# A helical minibinder for a cyanobacterial acyl carrier protein

The surface covered by the binder belonged to an acyl carrier protein from Cyanophyceae. It spanned several helices and their adjoining loops, mixing acidic side chains with small and hydrophobic ones. All structures and binding changes described here were computed, and none was measured.

Target: MTIQQVSTISLPDNATTDAGKQPLTNAEVQAWLISYLSELLEIDQSEIDVNVPFERYGLDSSAAIGLTGDLENLLGYELEPTILYDYPTIEVLSEQLVAA

Starting binder, 94 residues: SASKEAARRAILADFARFLRRNAKEIIAFFRNVLKHVDEEELEELIDLLQKITESDDDVDEDEIYKFVRQLQKILKDNKEKRKQLIRFFIRLNQ

In silico complex, binder last:
Amino acid sequence: MTIQQVSTISLPDNATTDAGKQPLTNAEVQAWLISYLSELLEIDQSEIDVNVPFERYGLDSSAAIGLTGDLENLLGYELEPTILYDYPTIEVLSEQLVAA
Amino acid sequence: SASKEAARRAILADFARFLRRNAKEIIAFFRNVLKHVDEEELEELIDLLQKITESDDDVDEDEIYKFVRQLQKILKDNKEKRKQLIRFFIRLNQ
Repeated sequence: MTIQQVSTISLPDNATTDAGKQPLTNAEVQAWLISYLSELLEIDQSEIDVNVPFERYGLDSSAAIGLTGDLENLLGYELEPTILYDYPTIEVLSEQLVAA
Repeated sequence: SASKEAARRAILADFARFLRRNAKEIIAFFRNVLKHVDEEELEELIDLLQKITESDDDVDEDEIYKFVRQLQKILKDNKEKRKQLIRFFIRLNQ
């Protein structure tokens, strides 16, 4: 039975955004990134490994910059457009984003 | 660190090169897919892209950020068109 239960968890869209007072958790950021890559690459979320570098999924500079922009919208603050190269997996990126 | 700054500049240069190489196809995509967007916003997006294509070897990070910000603004409430655009970019790189 192939169930995508992890993919059914959605991040809140702006329900209670207070200028960084309701920060997303590591798990929420990872779930968002997994869902984003799954939709972008048209592969099952089960094929997304949080320890595989983004470049393995074919995210070159153009796709990486687009993802960074959408990530900024999720977080509510600006990111360097090259952050995916500094933190090249979902695991290390999400840790950096919530540690800030 | 100097190594991370060099990597950042290389990534932005690669993106600028991608935009310059594919400018005609990208503008055609914008006009076809974003034709119902505010005309002033679309013209600004195309102008920003054209300014990037006029650059030589020197990456202007501010112009790249402006282009990305304008693109995000136009696509803010249109998840399907954002995905369509990013998939289009991926195809152009293949």

Each variant was made from the parent, the best design up to that point, and compared with it. Substitutions always refer to the binder. The starting design could not be placed reliably on the target, so it offered no dependable contacts to reason from.

## Positions in binder helices 1, 3 and 4

R87A with N93D, both in helix 4, loosened the predicted hold on the target. The pair removed a positive charge and added a negative one, plausibly a poor match for an acidic surface, but no trustworthy pose was available to check this.

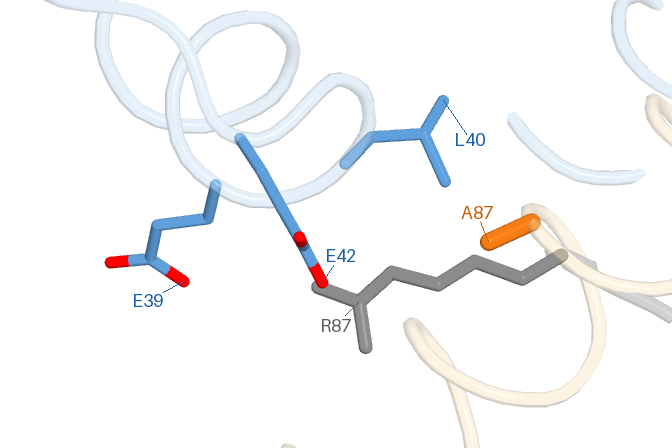
R87A beside target E39, L40 and E42, with the old side chain gray, the new one orange and target residues blue, as in all close-ups. In every panel, a dashed line is a polar contact in that particular model; the description keeps to bonds found in a majority of the models.

The variant with R69I in helix 3 and F89M in helix 4 was predicted to bind worse. It gave up a charge and an aromatic ring, and its placement stayed too uncertain to blame either loss.

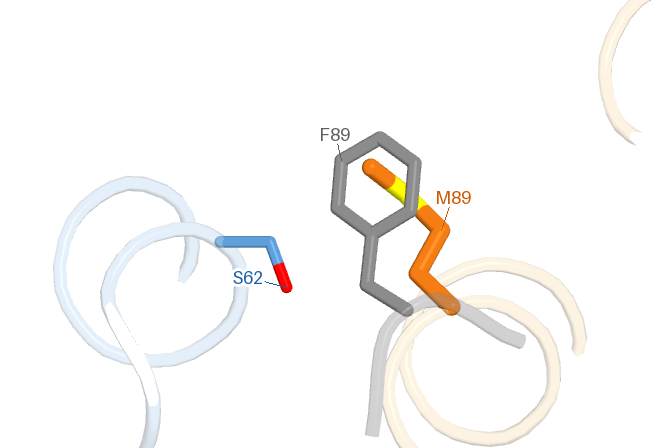
F89M beside target S62.

With R8S in helix 1, R69H in helix 3, and K79Q and K83E in helix 4, expected affinity was lower. Every change took away a basic side chain, so electrostatics was a possible cause, although the binding mode remained unresolved.

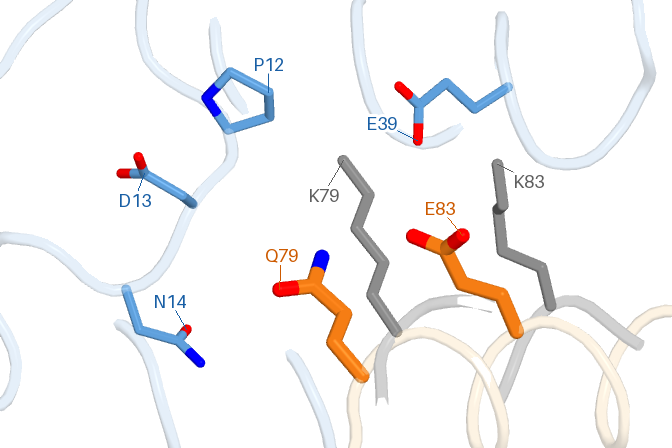
K79Q and K83E with target P12, D13, N14 and E39.

K4N in helix 1 with R87N in helix 4 was a probable impairment. Short, neutral amides replaced long cations, again without a reliable pose.

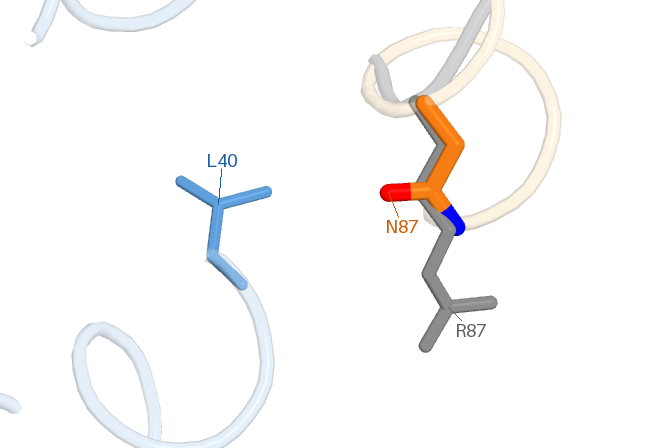
R87N near target L40, with the old binder laid onto the new pose.

For D14Y in helix 1, predicted binding was essentially unchanged. Exchanging an acid for an aromatic ring did not settle the binder on the target.

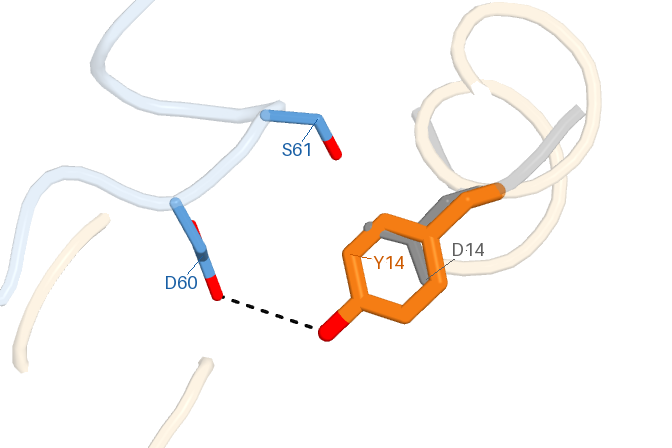
D14Y beside target D60 and S61.

R69Q in helix 3, together with I86Y, F89T and N93K in helix 4, gave a likely poorer binder than the parent. Both bulk and charge were redistributed, and no dependable contacts emerged to explain the result.

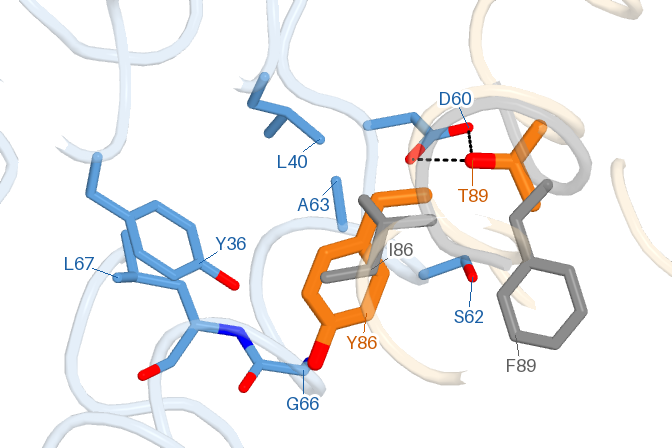
I86Y and F89T with target Y36, L40, D60, S62, A63, G66 and L67.

F15Y in helix 1 with R87H in helix 4 left the modelled hold about as it was. With neither design firmly placed, this said little about whether an interface could accommodate the added hydroxyl or the imidazole.

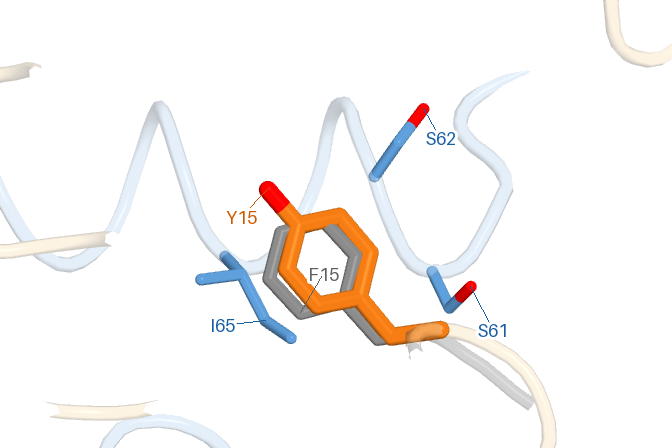
F15Y beside target S61, S62 and I65.

The variant with D14H in helix 1 and N93Q in helix 4 was predicted to bind about as well as the parent. Removing an acid and lengthening an amide left the pose undefined.

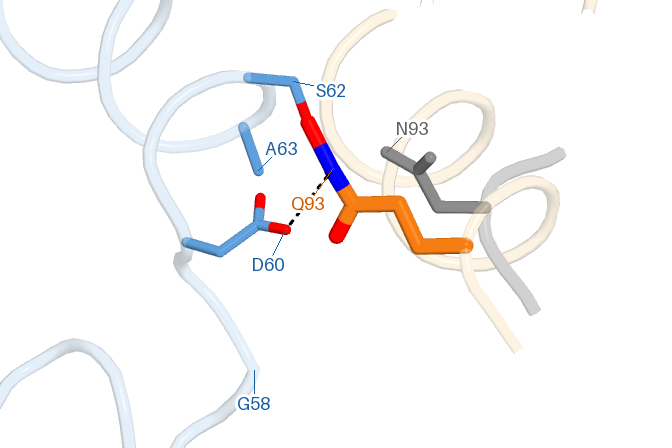
N93Q with target G58, D60, S62 and A63.

Once K83M and I86N were in helix 4, predicted affinity was higher, and the complex had a credible pose for the first time. Binder M83 lay against target Y36, E39 and L40, where a flexible, nonpolar chain suited the ring and the leucine. Binder N86 donated or accepted a hydrogen bond with target Y36 and rested on target G66, whose lack of a side chain lets a neighbour approach the backbone. Their separate contributions were unknown, and both were carried into the new parent.

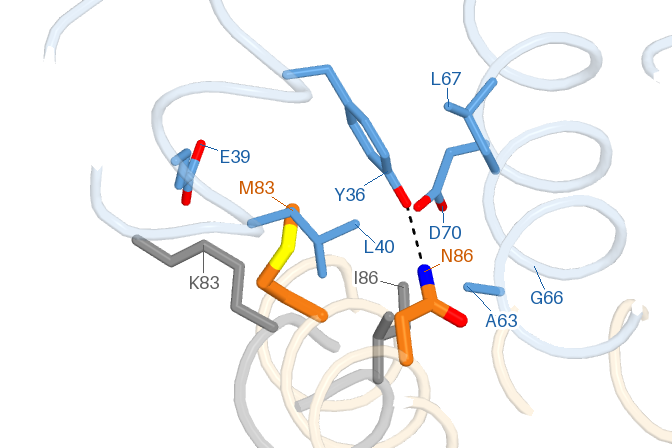
I86N and K83M with target Y36, E39, L40, A63, G66, L67 and D70.

## The target's S61–I65 and E80–Y85 stretches

I11V in helix 1 with Y65V in helix 3 was a probable wash. Binder I11 had contacted target Y85, and the smaller valine met both Y85 and T82. Binder Y65 had hydrogen-bonded to target E80 and leaned on P81, whereas valine made no lasting contact. Binder R8 gained a salt bridge to target E80, perhaps compensating. The parent was retained.

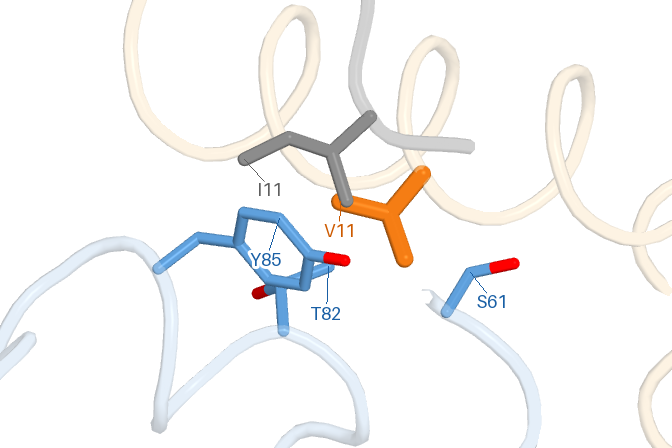
I11V with target S61, T82 and Y85.

For F15Y in helix 1, with R82K, R87E and F89V in helix 4, predicted binding was greatly weakened. The reliable pose disappeared. In the parent, binder F15 had covered target S61, S62 and I65, and binder F89 had also met S62. Binder R82 had formed a salt bridge with target D70, and binder R87 had hydrogen-bonded to the backbone of target E39 and L40. Glutamate cannot donate such bonds and might have been repelled, but any of the changes could have contributed.

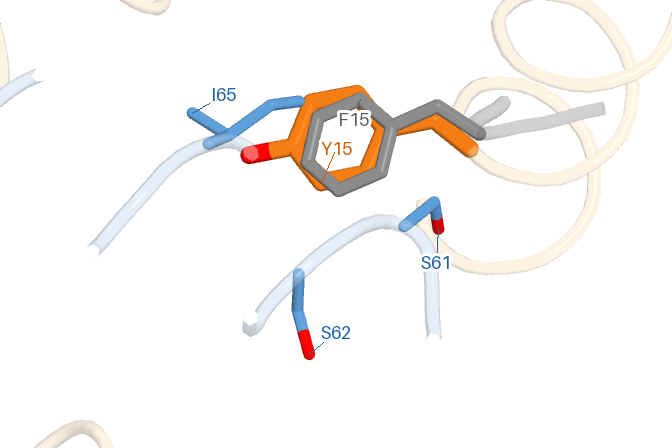
F15Y beside target S61, S62 and I65.

F18L in helix 1 with I90N in helix 4 gave a binder likely on par with the parent. Leucine lost the ring's contact with target S62. Binder I90 had nestled against target L40 and A63, while asparagine only grazed G58, D60 and S62. Binder L12 also left target T82. New salt bridges from binder K4 and R8 to target D86 and E80, and a contact between binder I11 and target S61, may have offset these losses. Neither substitution was kept.

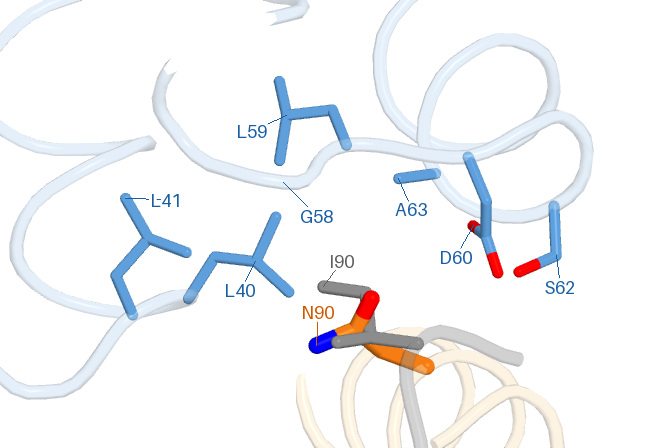
I90N with target L40, L41, G58, L59, D60, S62 and A63.

## The target's acidic residues

Y65V in helix 3 with R87K in helix 4 made the predicted hold much tighter. Binder K87 kept the arginine's hydrogen bond to the backbone of target E39, lay along E39 and L40, and added a salt bridge to E42. Valine again gave up the tyrosine's contacts with target E80 and P81. Binder K4 and R8 paired with target D86 and E80, while binder R8 left target T82 and binder K79 lost its salt bridge to target E39.

Y65V and the helix 1 salt bridges had already appeared in variants with no predicted gain. That pointed toward the lysine, although R87K was never tested alone. Both substitutions entered the parent.

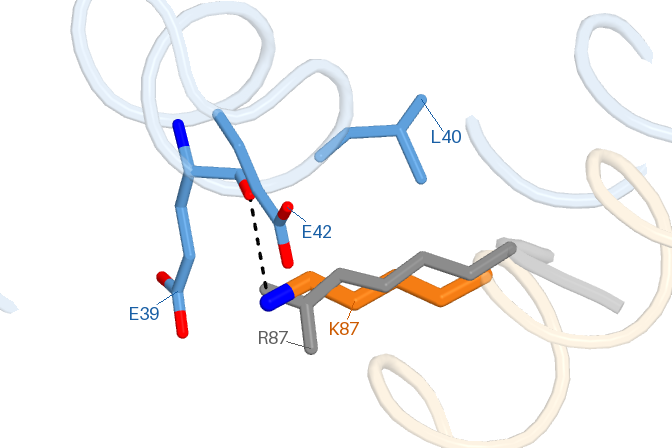
R87K with target E39, L40 and E42.

The Q72N variant, altered in helix 3, was predicted to bind better. Glutamine had rested against target G69, and the shorter amide formed a hydrogen bond to target E72. Binder V68 and R69 gained contact with target P81, and binder K76 made a backbone hydrogen bond with target N73, while binder F15 lost one with target S61. The shorter side chain may have let helix 3 sit more snugly. This single substitution was carried forward.

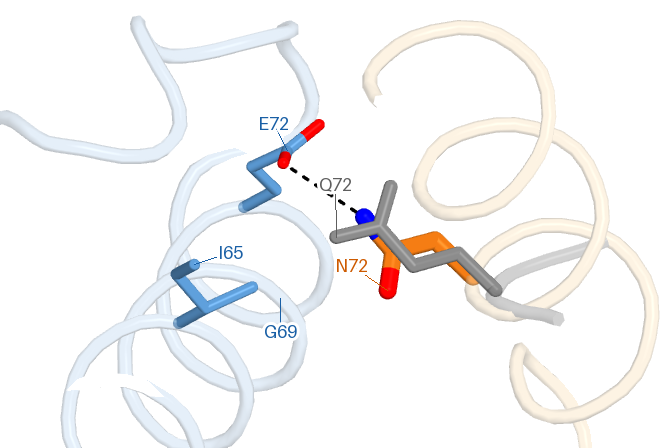
Q72N with target I65, G69 and E72.

With K4R and R21K in helix 1, V68I in helix 3 and R82Y in helix 4, computed affinity was higher. Binder K4 had only brushed target D86 in this parent, whereas arginine lay against it and formed a salt bridge. Binder I68 kept valine's partners, target I65 and P81, with a little more hydrophobic bulk. Binder Y82 extended arginine's contact with target D70 across G66 and G69, a flat stretch suited to a ring. Position 21 had no persistent contact in either form.

Binder N86 also gained a hydrogen bond to the backbone of target G66, while binder F15 and K76 lost their links to target S61 and N73. All four substitutions were kept, with no way to divide the credit.

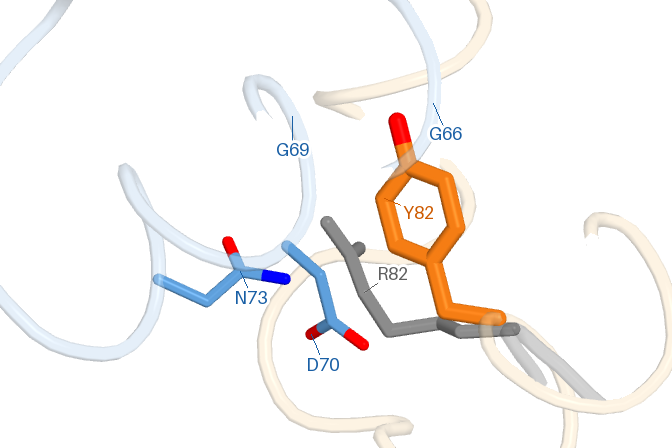
R82Y with target G66, G69, D70 and N73.

R4Q in helix 1 with K87E in helix 4 was a probable impairment. The salt bridges to target D86 and E42 both vanished. Glutamine merely skimmed target D86, and glutamate scarcely reached target E39 and L40. This suggested that charge pairing mattered at one or both sites, and the parent stood.

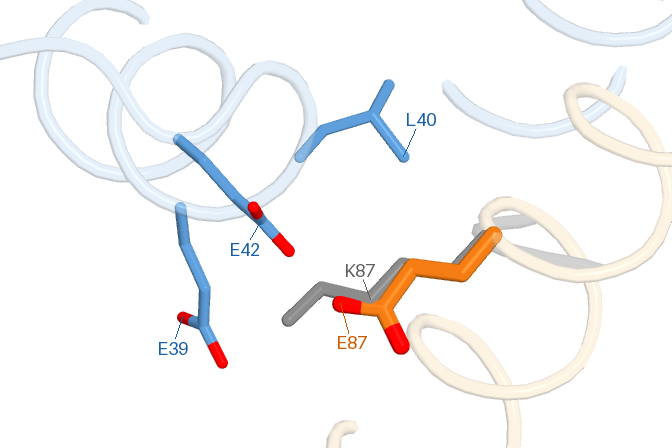
K87E with target E39, L40 and E42.

## Around target Y36 and G66

For I11V in helix 1 with N86R in helix 4, predicted binding was about unchanged. Valine preserved isoleucine's contacts with target T82 and Y85. Arginine kept asparagine's contact and backbone hydrogen bond with target G66, but traded the bond to Y36 for a salt bridge to D70. Binder Y82 shifted from target G66 and G69 toward Y36, and binder D14 and N72 gained contacts with target S61 and N73. The exchanges apparently balanced, and neither substitution was adopted.

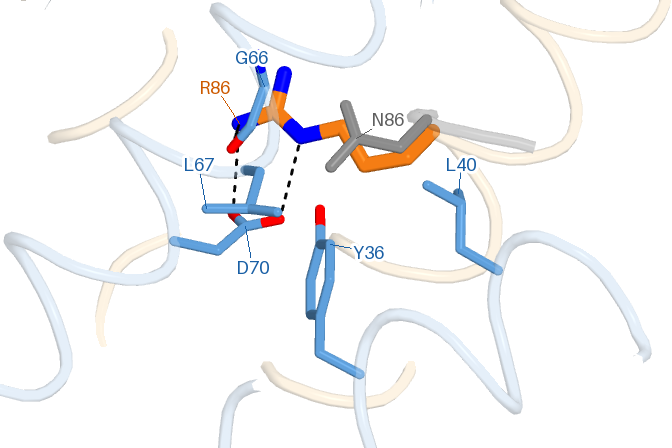
N86R with target Y36, L40, G66, L67 and D70.

F15G in helix 1 with N86E in helix 4 gave a likely far poorer binder than the parent. The complex could no longer be modelled with confidence. Glycine removed the ring that had covered target S62 and I65, and it also tends to destabilize helices. Glutamate replaced the amide bonded to target Y36 and G66 with an acid unable to donate to a backbone carbonyl. Either might have been enough.

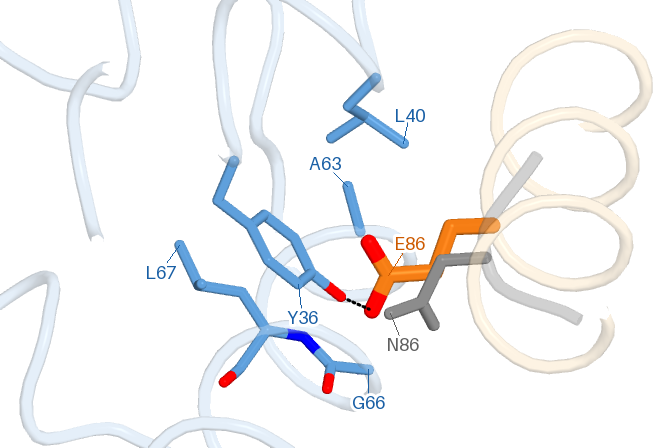
N86E with target Y36, L40, A63, G66 and L67.

N86S with F89L, both in helix 4, left the predicted hold much looser. Serine lost asparagine's hydrogen bonds and made only glancing contact with target Y36, L40 and G66, apparently being too short. Leucine still met target S62, as phenylalanine had, but binder N93 lost its hydrogen bond to that serine. The contacts implicated position 86, though the missing ring could also have mattered. The parent was retained.

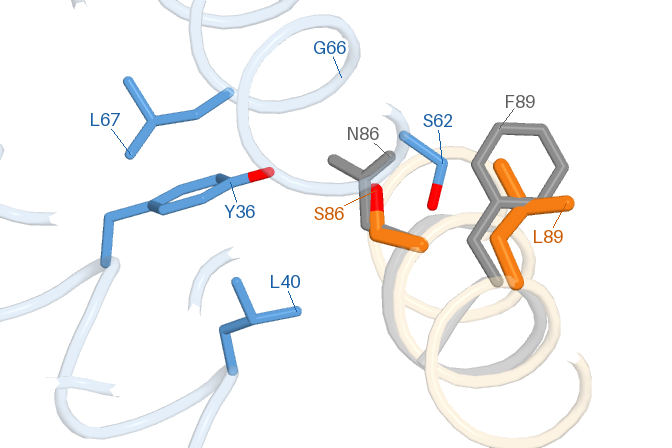
N86S and F89L with target Y36, L40, S62, G66 and L67.

## The whole interface

The best design was the parent formed by adding K4R, R21K, V68I and R82Y to the earlier K83M, I86N, Y65V, R87K and Q72N. It had a confidently modelled interface and was predicted to bind far better than the start.

Final binder: SASREAARRAILADFARFLRKNAKEIIAFFRNVLKHVDEEELEELIDLLQKITESDDDVDEDEIVKFIRQLNKILKDNKEKYMQLNKFFIRLNQ

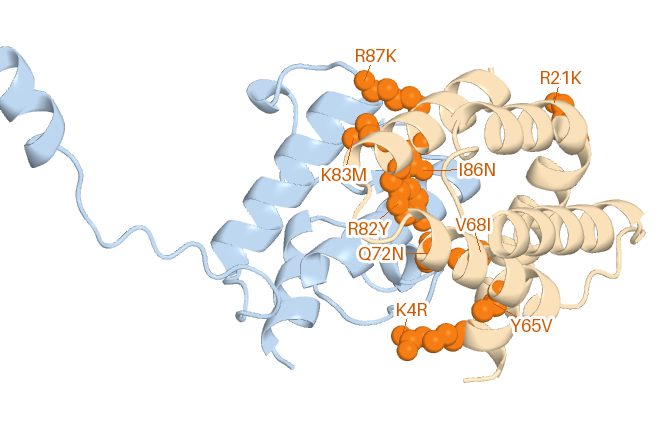
The final complex, with the target pale blue, the binder pale orange and side chains that differ from the start as orange spheres.

In helix 4, the predictions favored nonpolar M83 against target Y36 and L40, and aromatic Y82 over target G66 and G69. Position 86 appeared to need a hydrogen-bond donor long enough to reach the backbone of target G66, with asparagine favored and arginine tolerated. Helix 3 contributed the short amide of N72 at target E72 and hydrophobic I68 at target I65 and P81.

The favored design also met the target's acids with cations: binder R4 at target D86, R8 at E80, R69 at E72 and E78, and K87 at E42. Binder F15 and F89 covered target S62 and looked worth preserving, though neither was changed alone. Binder positions 11, 18, 65 and 90 seemed more forgiving.

Most of the evidence came from combined substitutions. Within that limit, the predictions argued against acids at binder positions 83, 86 and 87, a very short side chain at 86, loss of the rings at 15 and 89, and stripping away the cations that faced this acidic surface.